The target is a bacterial BolA family transcriptional regulator: MESRKEIIQQKLSVLNPHILEIIDQSANHVGHFDNHNNGESHFLLKIKADQLNILKSIEQHRLINDLLKDEFNKGLHALSIVIIK

The starting binder is an antibody Fv: VH: EVQLVQSGAEVKKPGASVKVSCKASGYGSIYFTIHWVRQAPGQGLEWIGGILPYIGYTKYRQKFQGRVTMTADTSTSTVYMELSSLRSEDTAVYYCARFSRLVRSSSSGSYRAVWGQGTLVTVSS VL: DVQVTQSPSSLSASVGDRVTITCRSSQSISHDNGRKRFSWYLHKPGKAPQLLIYEASNRASGVPDRFSGSGSGTDFTLTISSLQPEDFATYYCMQEHGFQLTFGQGTKVEIK

Predicted starting complex, target first:
């Protein structure tokens, strides 16, 4: 529960996803976001959840971003979201 | 720790409405679907509908469409189920319930079903 | 819409008996990474339903080993290997499909 990946996994588990893949992409963006003490800054999220699949795209993104808002405040810089149907 | 606490018992006359509350506690409570399920005397469990409080999205069993309304107050983490045009057949214990995993990685095998304590609604003359 | 048929509607058994309860769903639910949205509940008067089995075969926390679940596709079974006096209750299966829940009709287990 200490890494940002683990925190994201915990927070998104409230959606009871069938698929939850969280891929740290921070190494692909070294030098674009120069925060020396907070590596885990860029993630790709792939998620399938029944509660998401009943929502429109903007509602899906709002829900996920709101669940992770504290992480965005603590150094999560970018999150790419793939909703799996 | 997640709890669902419901409002107290109600006695209503036919044709009236009843509004039952369900207050949820715990992290992220507004992002979980809250379901309503009832059991009339001598009958089985019957799903009424559900609400996702964050968005206000609702889905009702067709039998109740037009008579049931579910709403949420996200500031208090409370959902409401209102059933109108009550009949004696609506006499039942009404439950709110939530089904999910709270912590996936640290609570492997901890799938949770959380039920409120139930609210008896009696419809009689 | 998914329908779930549960049988038997009631049964009488003695302490120590093996009891089997079945549910059949109108639609298969085992497609999403093998996670089956199918569960079994015990319900006693005056109490909220109690989760026994989730995802078809996993015992919930604190549920005794005598309870087991199995099944896939459309057919699901709850087994109580050795019935105890406290197992007198009504049992329900439940299928979760999308945003909706569907309960079986229930099985009342009476101890002789």
């Amino acid at each position: 529960m200490e890494s940002r990946k683990e925190i994201i996994q915990q927070k998104l588990s409230v959606l009871n996803p069938h698929i939850l893949e969280i891929i740290d992409q921070s190494a692909n963006h070294v030098g674009h976001f120069d925060n020396h003490n907070n590596g885990e800054s860029h993630f790709l999220l792939k998620i399938k959840a029944d509660q998401l699949n009943i929502l429109k795209s903007i509602e899906q993104h709002r829900l996920i971003n709101d669940l992770l808002k504290d992480e965005f405040n603590k150094g999560l810089h970018a999150l790419s979201i793939v909703i799996i149907k | 720790e997640v709890q669902l606490v419901q409002s107290g018992a109600e006695v209503k006359k036919p044709g009236a409405s009843v509004k039952v509350s369900c207050k949820a506690s715990g992290y992220g409570s507004i992002y979980f679907t809250i379901h309503w399920v009832r059991q009339a005397p001598g009958q089985g469990l019957e799903w009424i509908g559900g609400i996702l409080p964050y968005i206000g999205y609702t889905k009702y069993r067709q039998k109740f469409q037009g008579r049931v309304t579910m709403t949420a107050d996200t500031s208090t983490s409370t959902v409401y189920m209102e059933l109108s045009s009550l009949r004696s057949e609506d006499t039942a214990v009404y439950y709110c319930a939530r089904f999910s995993r709270l912590v996936r990685s640290s609570s492997s095998g901890s799938y949770r079903a959380v039920w409120g304590q139930g609210t008896l609604v009696t419809v009689s003359s | 819409d998914v329908q779930v048929t549960q049988s038997p509607s009631s049964l009488s058994a003695s302490v120590g008996d093996r009891v089997t309860i079945t549910c059949r769903s109108s639609q298969s639910i085992s497609h999403d990474n093998g996670r089956k949205r199918f569960s079994w509940y015990l319900h006693k008067p005056g109490k909220a339903p109690q989760l026994l089995i989730y995802e078809a075969s996993n015992r919930a926390s604190g549920v005794p080993d005598r309870f087991s679940g199995s099944g896939s596709g459309t057919d699901f079974t709850l087994t109580i290997s050795s019935l105890q006096p406290e197992d007198f209750a009504t049992y329900y299966c439940m299928q979760e499909h999308g945003f909706q829940l569907t309960f079986g009709q229930g099985t009342k287990v009476e101890i002789k």

The site includes a helical face, where Ile54, Leu63 and Leu67 lie among Gln51, Arg62 and Asp66, and a more polar stretch around Asn16, His18, Lys48 and Asp50. Binder residues are labelled VH or VL, unlabelled residues are the target's, and numbering is sequential along each chain. All structures here are computed, so every effect on binding is a prediction rather than a measurement.

## Trial 1: VH 54

With VH Tyr54 to Phe, in CDR-H2, the binder is predicted to hold the target more tightly. The starting design has no reliable placement, whereas this one settles with the new ring against Leu63 and Asp66. Only a hydroxyl has gone, which suggests that it is awkward to bury here. This variant becomes the current lead.

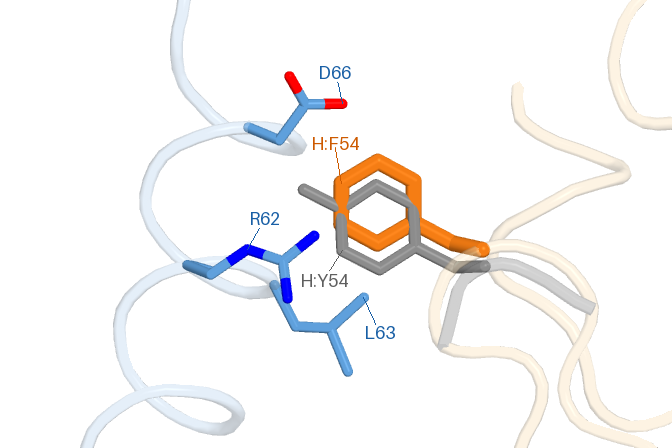
VH Tyr54 to Phe beside Arg62, Leu63 and Asp66, with the old side chain gray, the new one orange and target residues blue. Each close-up shows one of several predicted models, with close polar atoms joined by dashes; a bond that most other predictions lack is treated as absent in the text.

## Trial 2: VH 54 and VL 32

What VH Phe54 to Tyr and VL Asp32 to Ile produce together is much weaker predicted binding. The model no longer places the binder reliably, leaving neither the ring's packing nor the CDR-L1 aspartate's contact with His18 to count on. The restored hydroxyl is the likelier culprit, though the isoleucine may contribute.

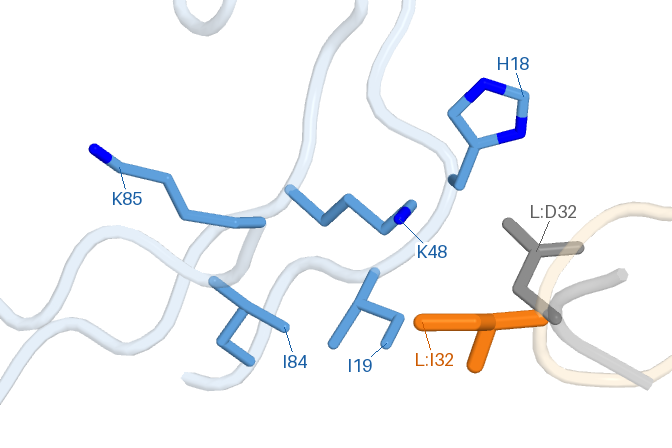
VL Asp32 to Ile near His18, Ile19 and Lys48.

## Trial 3: VH 54

VH Phe54 to Ile, compared with the current lead, is predicted to reduce affinity sharply. Without the ring on Leu63 and Asp66, no convincing complex emerges. Hydrophobicity alone seems insufficient, perhaps because a shorter, branched side chain cannot cover the same surface.

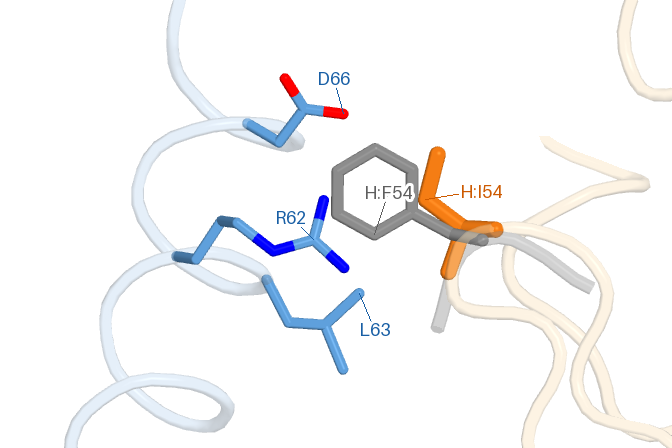
VH Phe54 to Ile beside Arg62, Leu63 and Asp66.

## Trial 4: VH 54

In the model, the VH Phe54 to Gln variant seems to bind far less strongly than the current lead. The docking again becomes uncertain. A flexible, polar amide is presumably a poor substitute for a flat ring against Leu63, and phenylalanine stays.

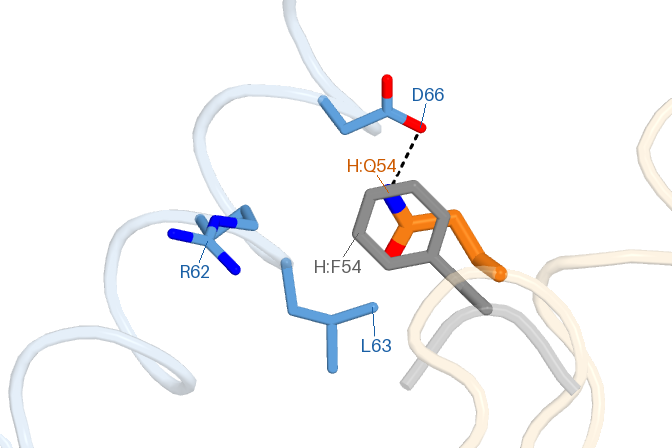
VH Phe54 to Gln beside Arg62, Leu63 and Asp66.

## Trial 5: VL 32

With VL Asp32 to Tyr, the binder is expected to bind much like the current lead. The side chain trades His18 for Ile19, while VH Phe54 picks up Arg62. The exchange appears roughly even, and the mutation is not kept.

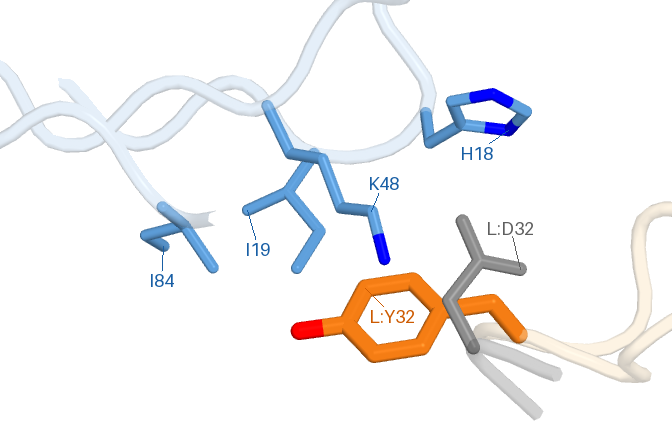
VL Asp32 to Tyr near His18, Ile19 and Lys48.

## Trial 6: VH 31 and VH 105

What VH Tyr31 to Asp and VH Ser105 to Asn produce is far weaker computed binding. In the current lead, the CDR-H1 tyrosine lies against Leu63, Asp66 and Leu67, hydrogen bonding to Asp66 and, through its backbone, to Gln51. The CDR-H3 serine only grazes Glu6. The variant has no dependable pose, plausibly because a carboxylate replaces the ring beside Asp66, although this trial cannot separate the mutations.

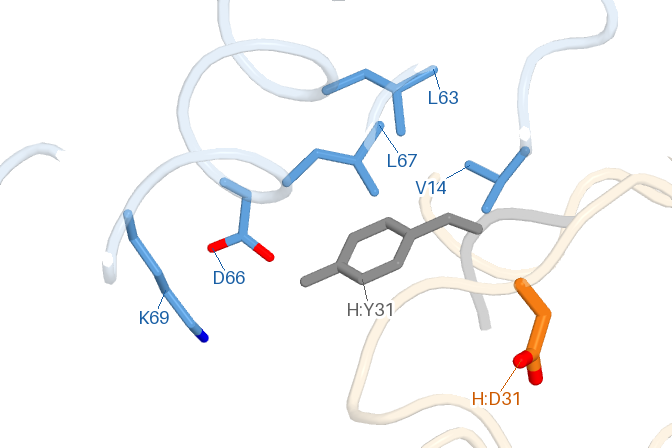
VH Tyr31 to Asp, with the variant laid onto the earlier pose, near Leu63, Asp66 and Leu67.

## Trial 7: VH 54 and VL 98

VH Phe54 to Tyr with VL Gly98 to Ala is predicted to reduce affinity relative to the current lead. There, the CDR-L3 glycine's backbone hydrogen bonds to Asp50 and the phenylalanine meets Leu63 and Asp66, but the variant cannot be placed with confidence. That fits the earlier trouble with tyrosine, leaving the alanine's own effect unknown.

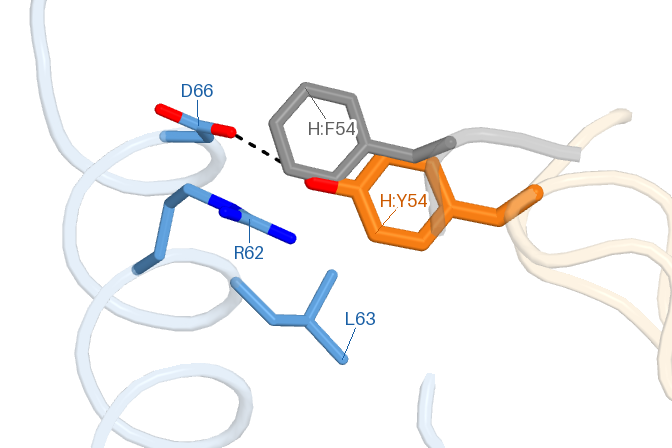
VH Phe54 to Tyr beside Arg62, Leu63 and Asp66.

## Trial 8: VH 104 and VL 98

The variant combining VH Arg104 to Thr and VL Gly98 to Asp seems, by prediction, to bind more strongly than the current lead. The CDR-H3 arginine has no consistent partner, and the threonine only brushes Gln10. The aspartate gives up the glycine's backbone bond and brings a like charge near Asp50. Elsewhere, VL Arg35 gains a hydrogen bond to the Pro17 backbone, while the VH Arg101 backbone loses one to Asn16. These contacts do not readily explain the gain. Both mutations are carried forward.

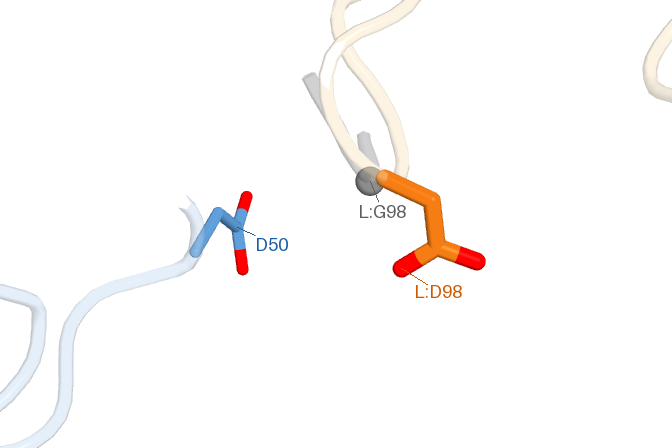
VL Gly98 to Asp beside Asp50.

## Trial 9: VL 32

With VL Asp32 to Glu, predicted binding stays about level. In the current lead the aspartate touches His18 and forms a salt bridge with Lys48, whereas the longer glutamate finds no lasting partner. Those contacts apparently add little, perhaps because they are exposed to solvent. The aspartate is retained.

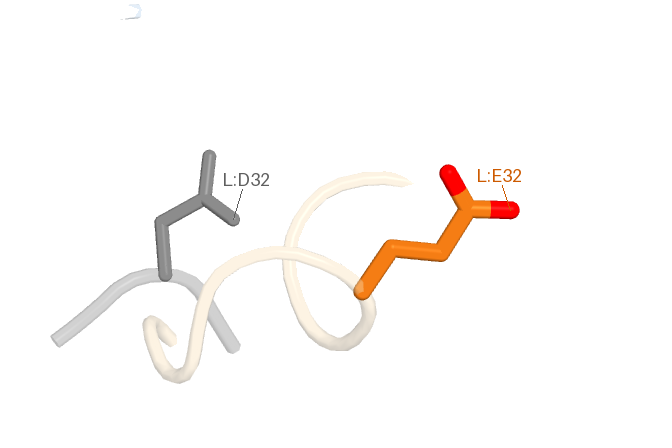
VL Asp32 to Glu, with the old binder laid onto the new pose and no target residue close enough to draw.

## Trial 10: VH 105 and VL 33

What VH Ser105 to Asp and VL Asn33 to Leu produce is weaker modelled binding. The serine's contact with Glu2 disappears, as does the VL Arg35 bond to Pro17. The CDR-L1 leucine rests on Ile19, where the asparagine only skims His18 and Ile19. The added packing seems not to compensate, but either mutation could be responsible.

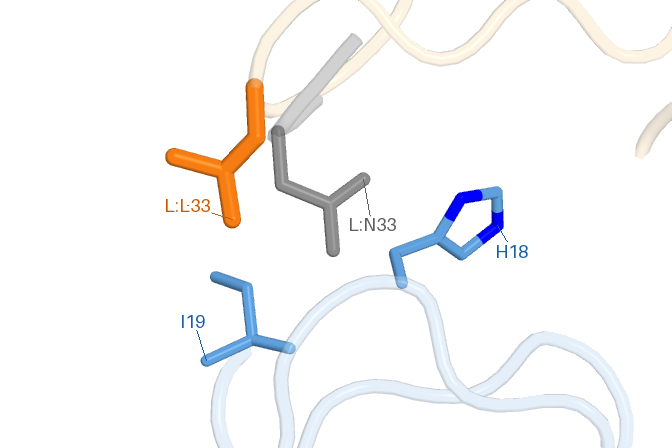
VL Asn33 to Leu beside His18 and Ile19.

## Trial 11: VH 31

VH Tyr31 to Val, compared with the current lead, is predicted to reduce affinity greatly. No well-defined complex remains. Valine is probably too short to span Leu63 and Leu67, and its side chain cannot hydrogen bond to Asp66.

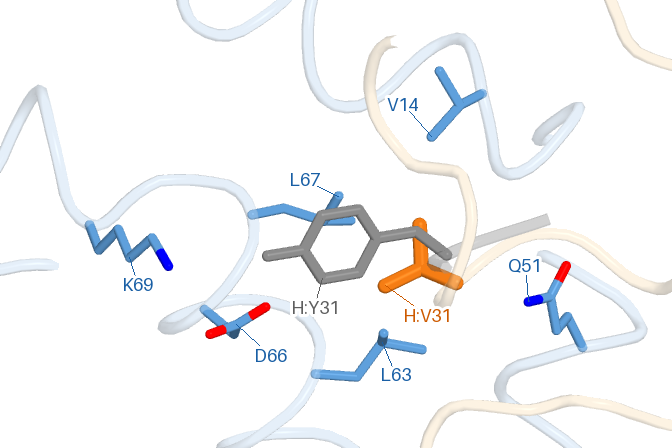
VH Tyr31 to Val near Gln51, Leu63, Asp66 and Leu67.

## Trial 12: VH 31

The VH Tyr31 to Arg variant appears, as modelled, to bind far less strongly than the current lead. Arginine could in principle pair with Asp66, yet the binder's placement becomes unreliable. Length and a complementary charge apparently cannot replace a ring lying across the leucines.

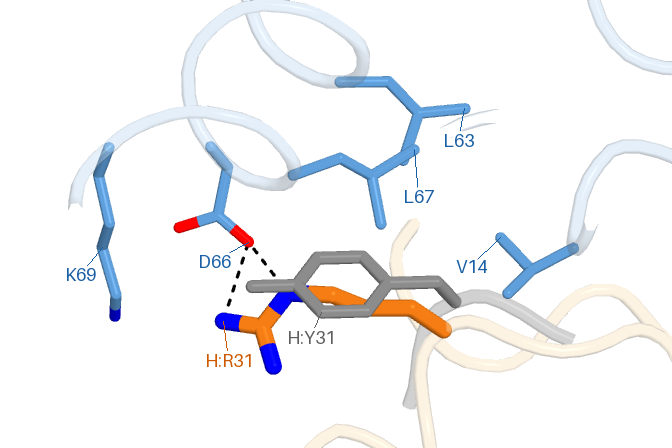
VH Tyr31 to Arg near Leu63, Asp66, Leu67 and Lys69.

## Trial 13: VH 27

With VH Tyr27 to Glu, in CDR-H1, expected binding is about unchanged. The tyrosine only glances off Lys11, and the glutamate forms no stable pair with it. VL Asn33 gains some packing on Ile19. The mutated position looks peripheral, and the tyrosine stays.

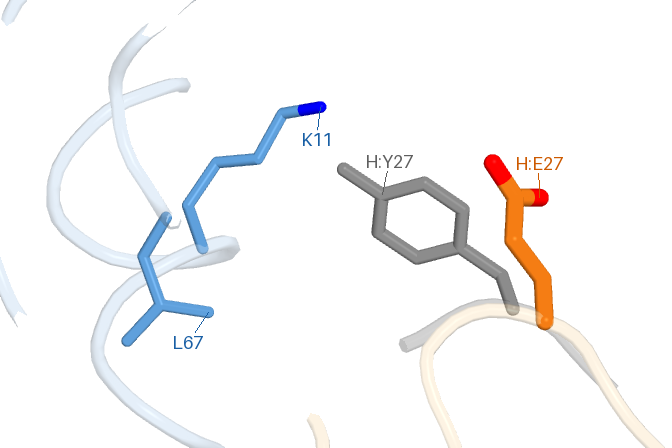
VH Tyr27 to Glu near Lys11 and Leu67.

## Trial 14: VL 33

What VL Asn33 to Asp produces is tighter predicted binding. A marginal contact becomes real packing on His18, and the pose shifts. VH Tyr27 now meets Lys11, VH Leu52 meets Leu55, and the VH Phe99 backbone bonds to Asn16. In exchange, VH Val103 leaves Gln10, and hydrogen bonds from the VH Arg101 backbone to Ser13 and from VL Arg35 to Pro17 are lost. An acid may suit the neighbourhood of His18 and Lys48, though the benefit could be spread across the interface. This becomes the current lead.

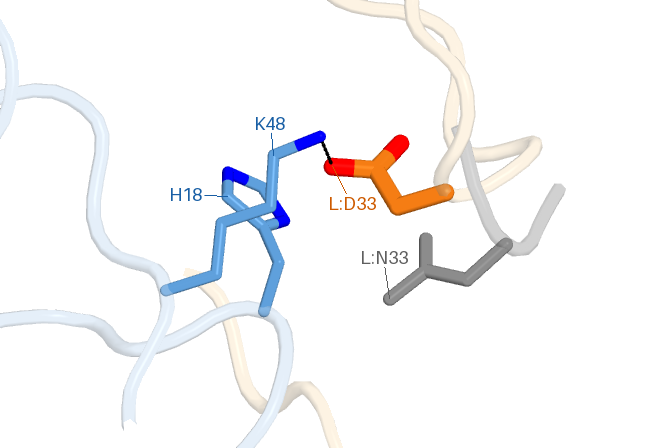
VL Asn33 to Asp near His18 and Lys48, with the old binder laid onto the new pose.

## Trial 15: VL 99

VL Phe99 to Met, in CDR-L3, is predicted to lower affinity relative to the current lead. Methionine keeps the contact with Ile54 and adds Gln51, so the contacts alone do not explain the loss. A rigid ring may simply cover Ile54 better than a flexible chain.

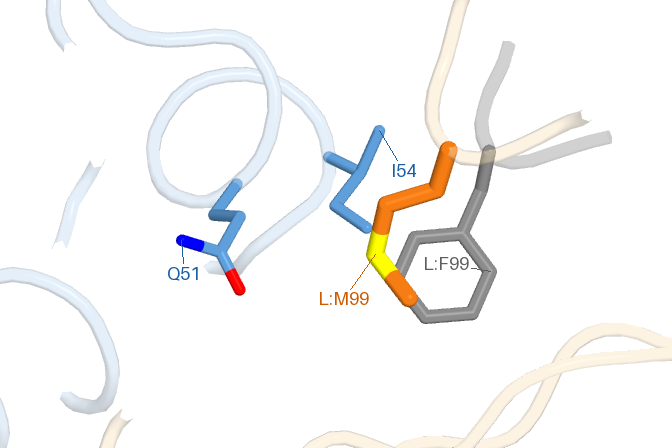
VL Phe99 to Met beside Gln51 and Ile54.

## Trial 16: VL 37

It seems from the prediction that the VL Arg37 to Tyr variant binds less strongly than the current lead. Either residue at this CDR-L1 position touches and hydrogen bonds to His18, but only arginine forms a salt bridge with Asp50. Losing it probably matters, alongside the lost VH Tyr31 bond to Gln51 and VH Leu52 contact with Leu55. New contacts from VL His31, VL Asp32 and VL Asp98 do not make up the difference.

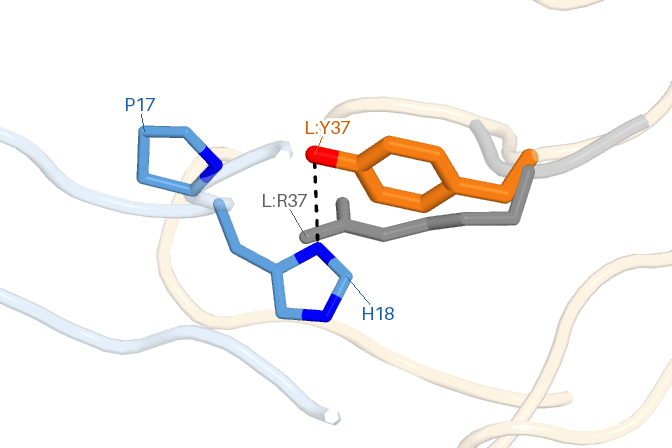
VL Arg37 to Tyr near Pro17 and His18, with the old binder laid onto the new pose.

## Trial 17: VH 32

With VH Phe32 to Gln, in CDR-H1, the binder is predicted to bind more tightly than the current lead. The phenylalanine hardly reaches Val14 and Gln51, whereas glutamine lies against Val14 and hydrogen bonds to its backbone. VH Ile55 also gains Arg62. An amide that can satisfy an exposed carbonyl seems more useful here than an underused ring, and the mutation is kept.

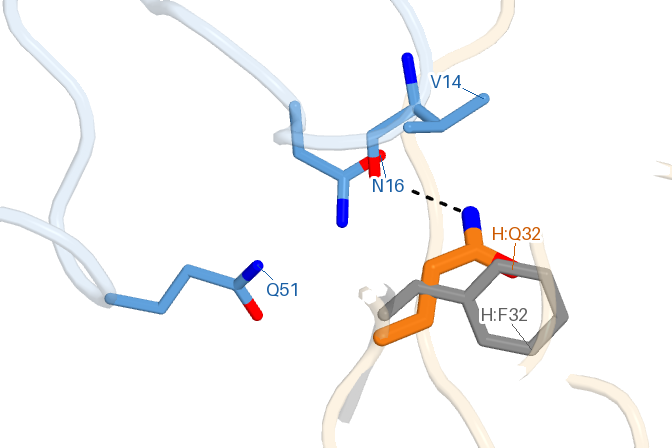
VH Phe32 to Gln near Val14, Asn16 and Gln51.

## The resulting design

The best design carries VH Phe32 to Gln, VH Tyr54 to Phe, VH Arg104 to Thr, VL Asn33 to Asp and VL Gly98 to Asp. It is predicted to bind far better than the start, with a confidently modelled interface.

Its sequence is: VH: EVQLVQSGAEVKKPGASVKVSCKASGYGSIYQTIHWVRQAPGQGLEWIGGILPFIGYTKYRQKFQGRVTMTADTSTSTVYMELSSLRSEDTAVYYCARFSRLVTSSSSGSYRAVWGQGTLVTVSS VL: DVQVTQSPSSLSASVGDRVTITCRSSQSISHDDGRKRFSWYLHKPGKAPQLLIYEASNRASGVPDRFSGSGSGTDFTLTISSLQPEDFATYYCMQEHDFQLTFGQGTKVEIK

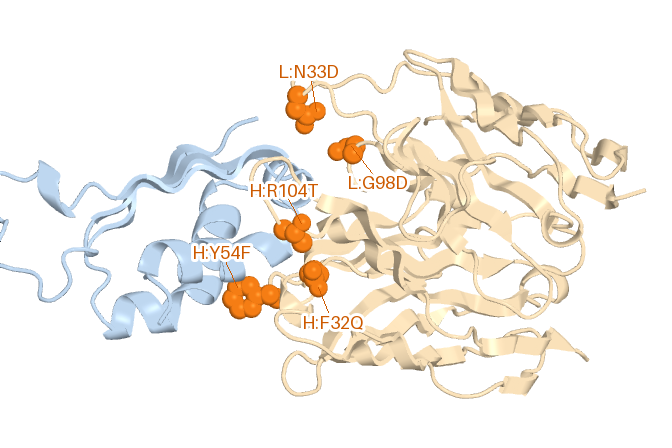
The final complex, with the target pale blue, the binder pale orange and side chains that differ from the start as orange spheres.

## What the target wants

Above all, the predictions favor two aromatic rings on the helical face: tyrosine at VH 31, covering Leu63 and Leu67 and bonding to Asp66, and phenylalanine at VH 54, against Arg62, Leu63 and Asp66. VH Leu52, VH Ile55, VH Tyr57 and VL Phe99 extend the hydrophobic cover over Ile54 and Leu55, though only the last is probed here.

On the polar side, they favor glutamine at VH 32 for the Val14 backbone, arginine at VL 37 for Asp50, and aspartate at VL 33, which in the final model touches His18 and pairs with Lys48. The CDR-H3 backbone holds Asn16. VH 27 and VL 32 show some tolerance, and acids near Asp50 are accommodated, without evidence that this proximity helps.

The predictions argue against aliphatic or charged replacements at VH 31, any of the tested departures from phenylalanine at VH 54, even an added hydroxyl, and giving up the ring at VL 99 or the salt bridge at VL 37.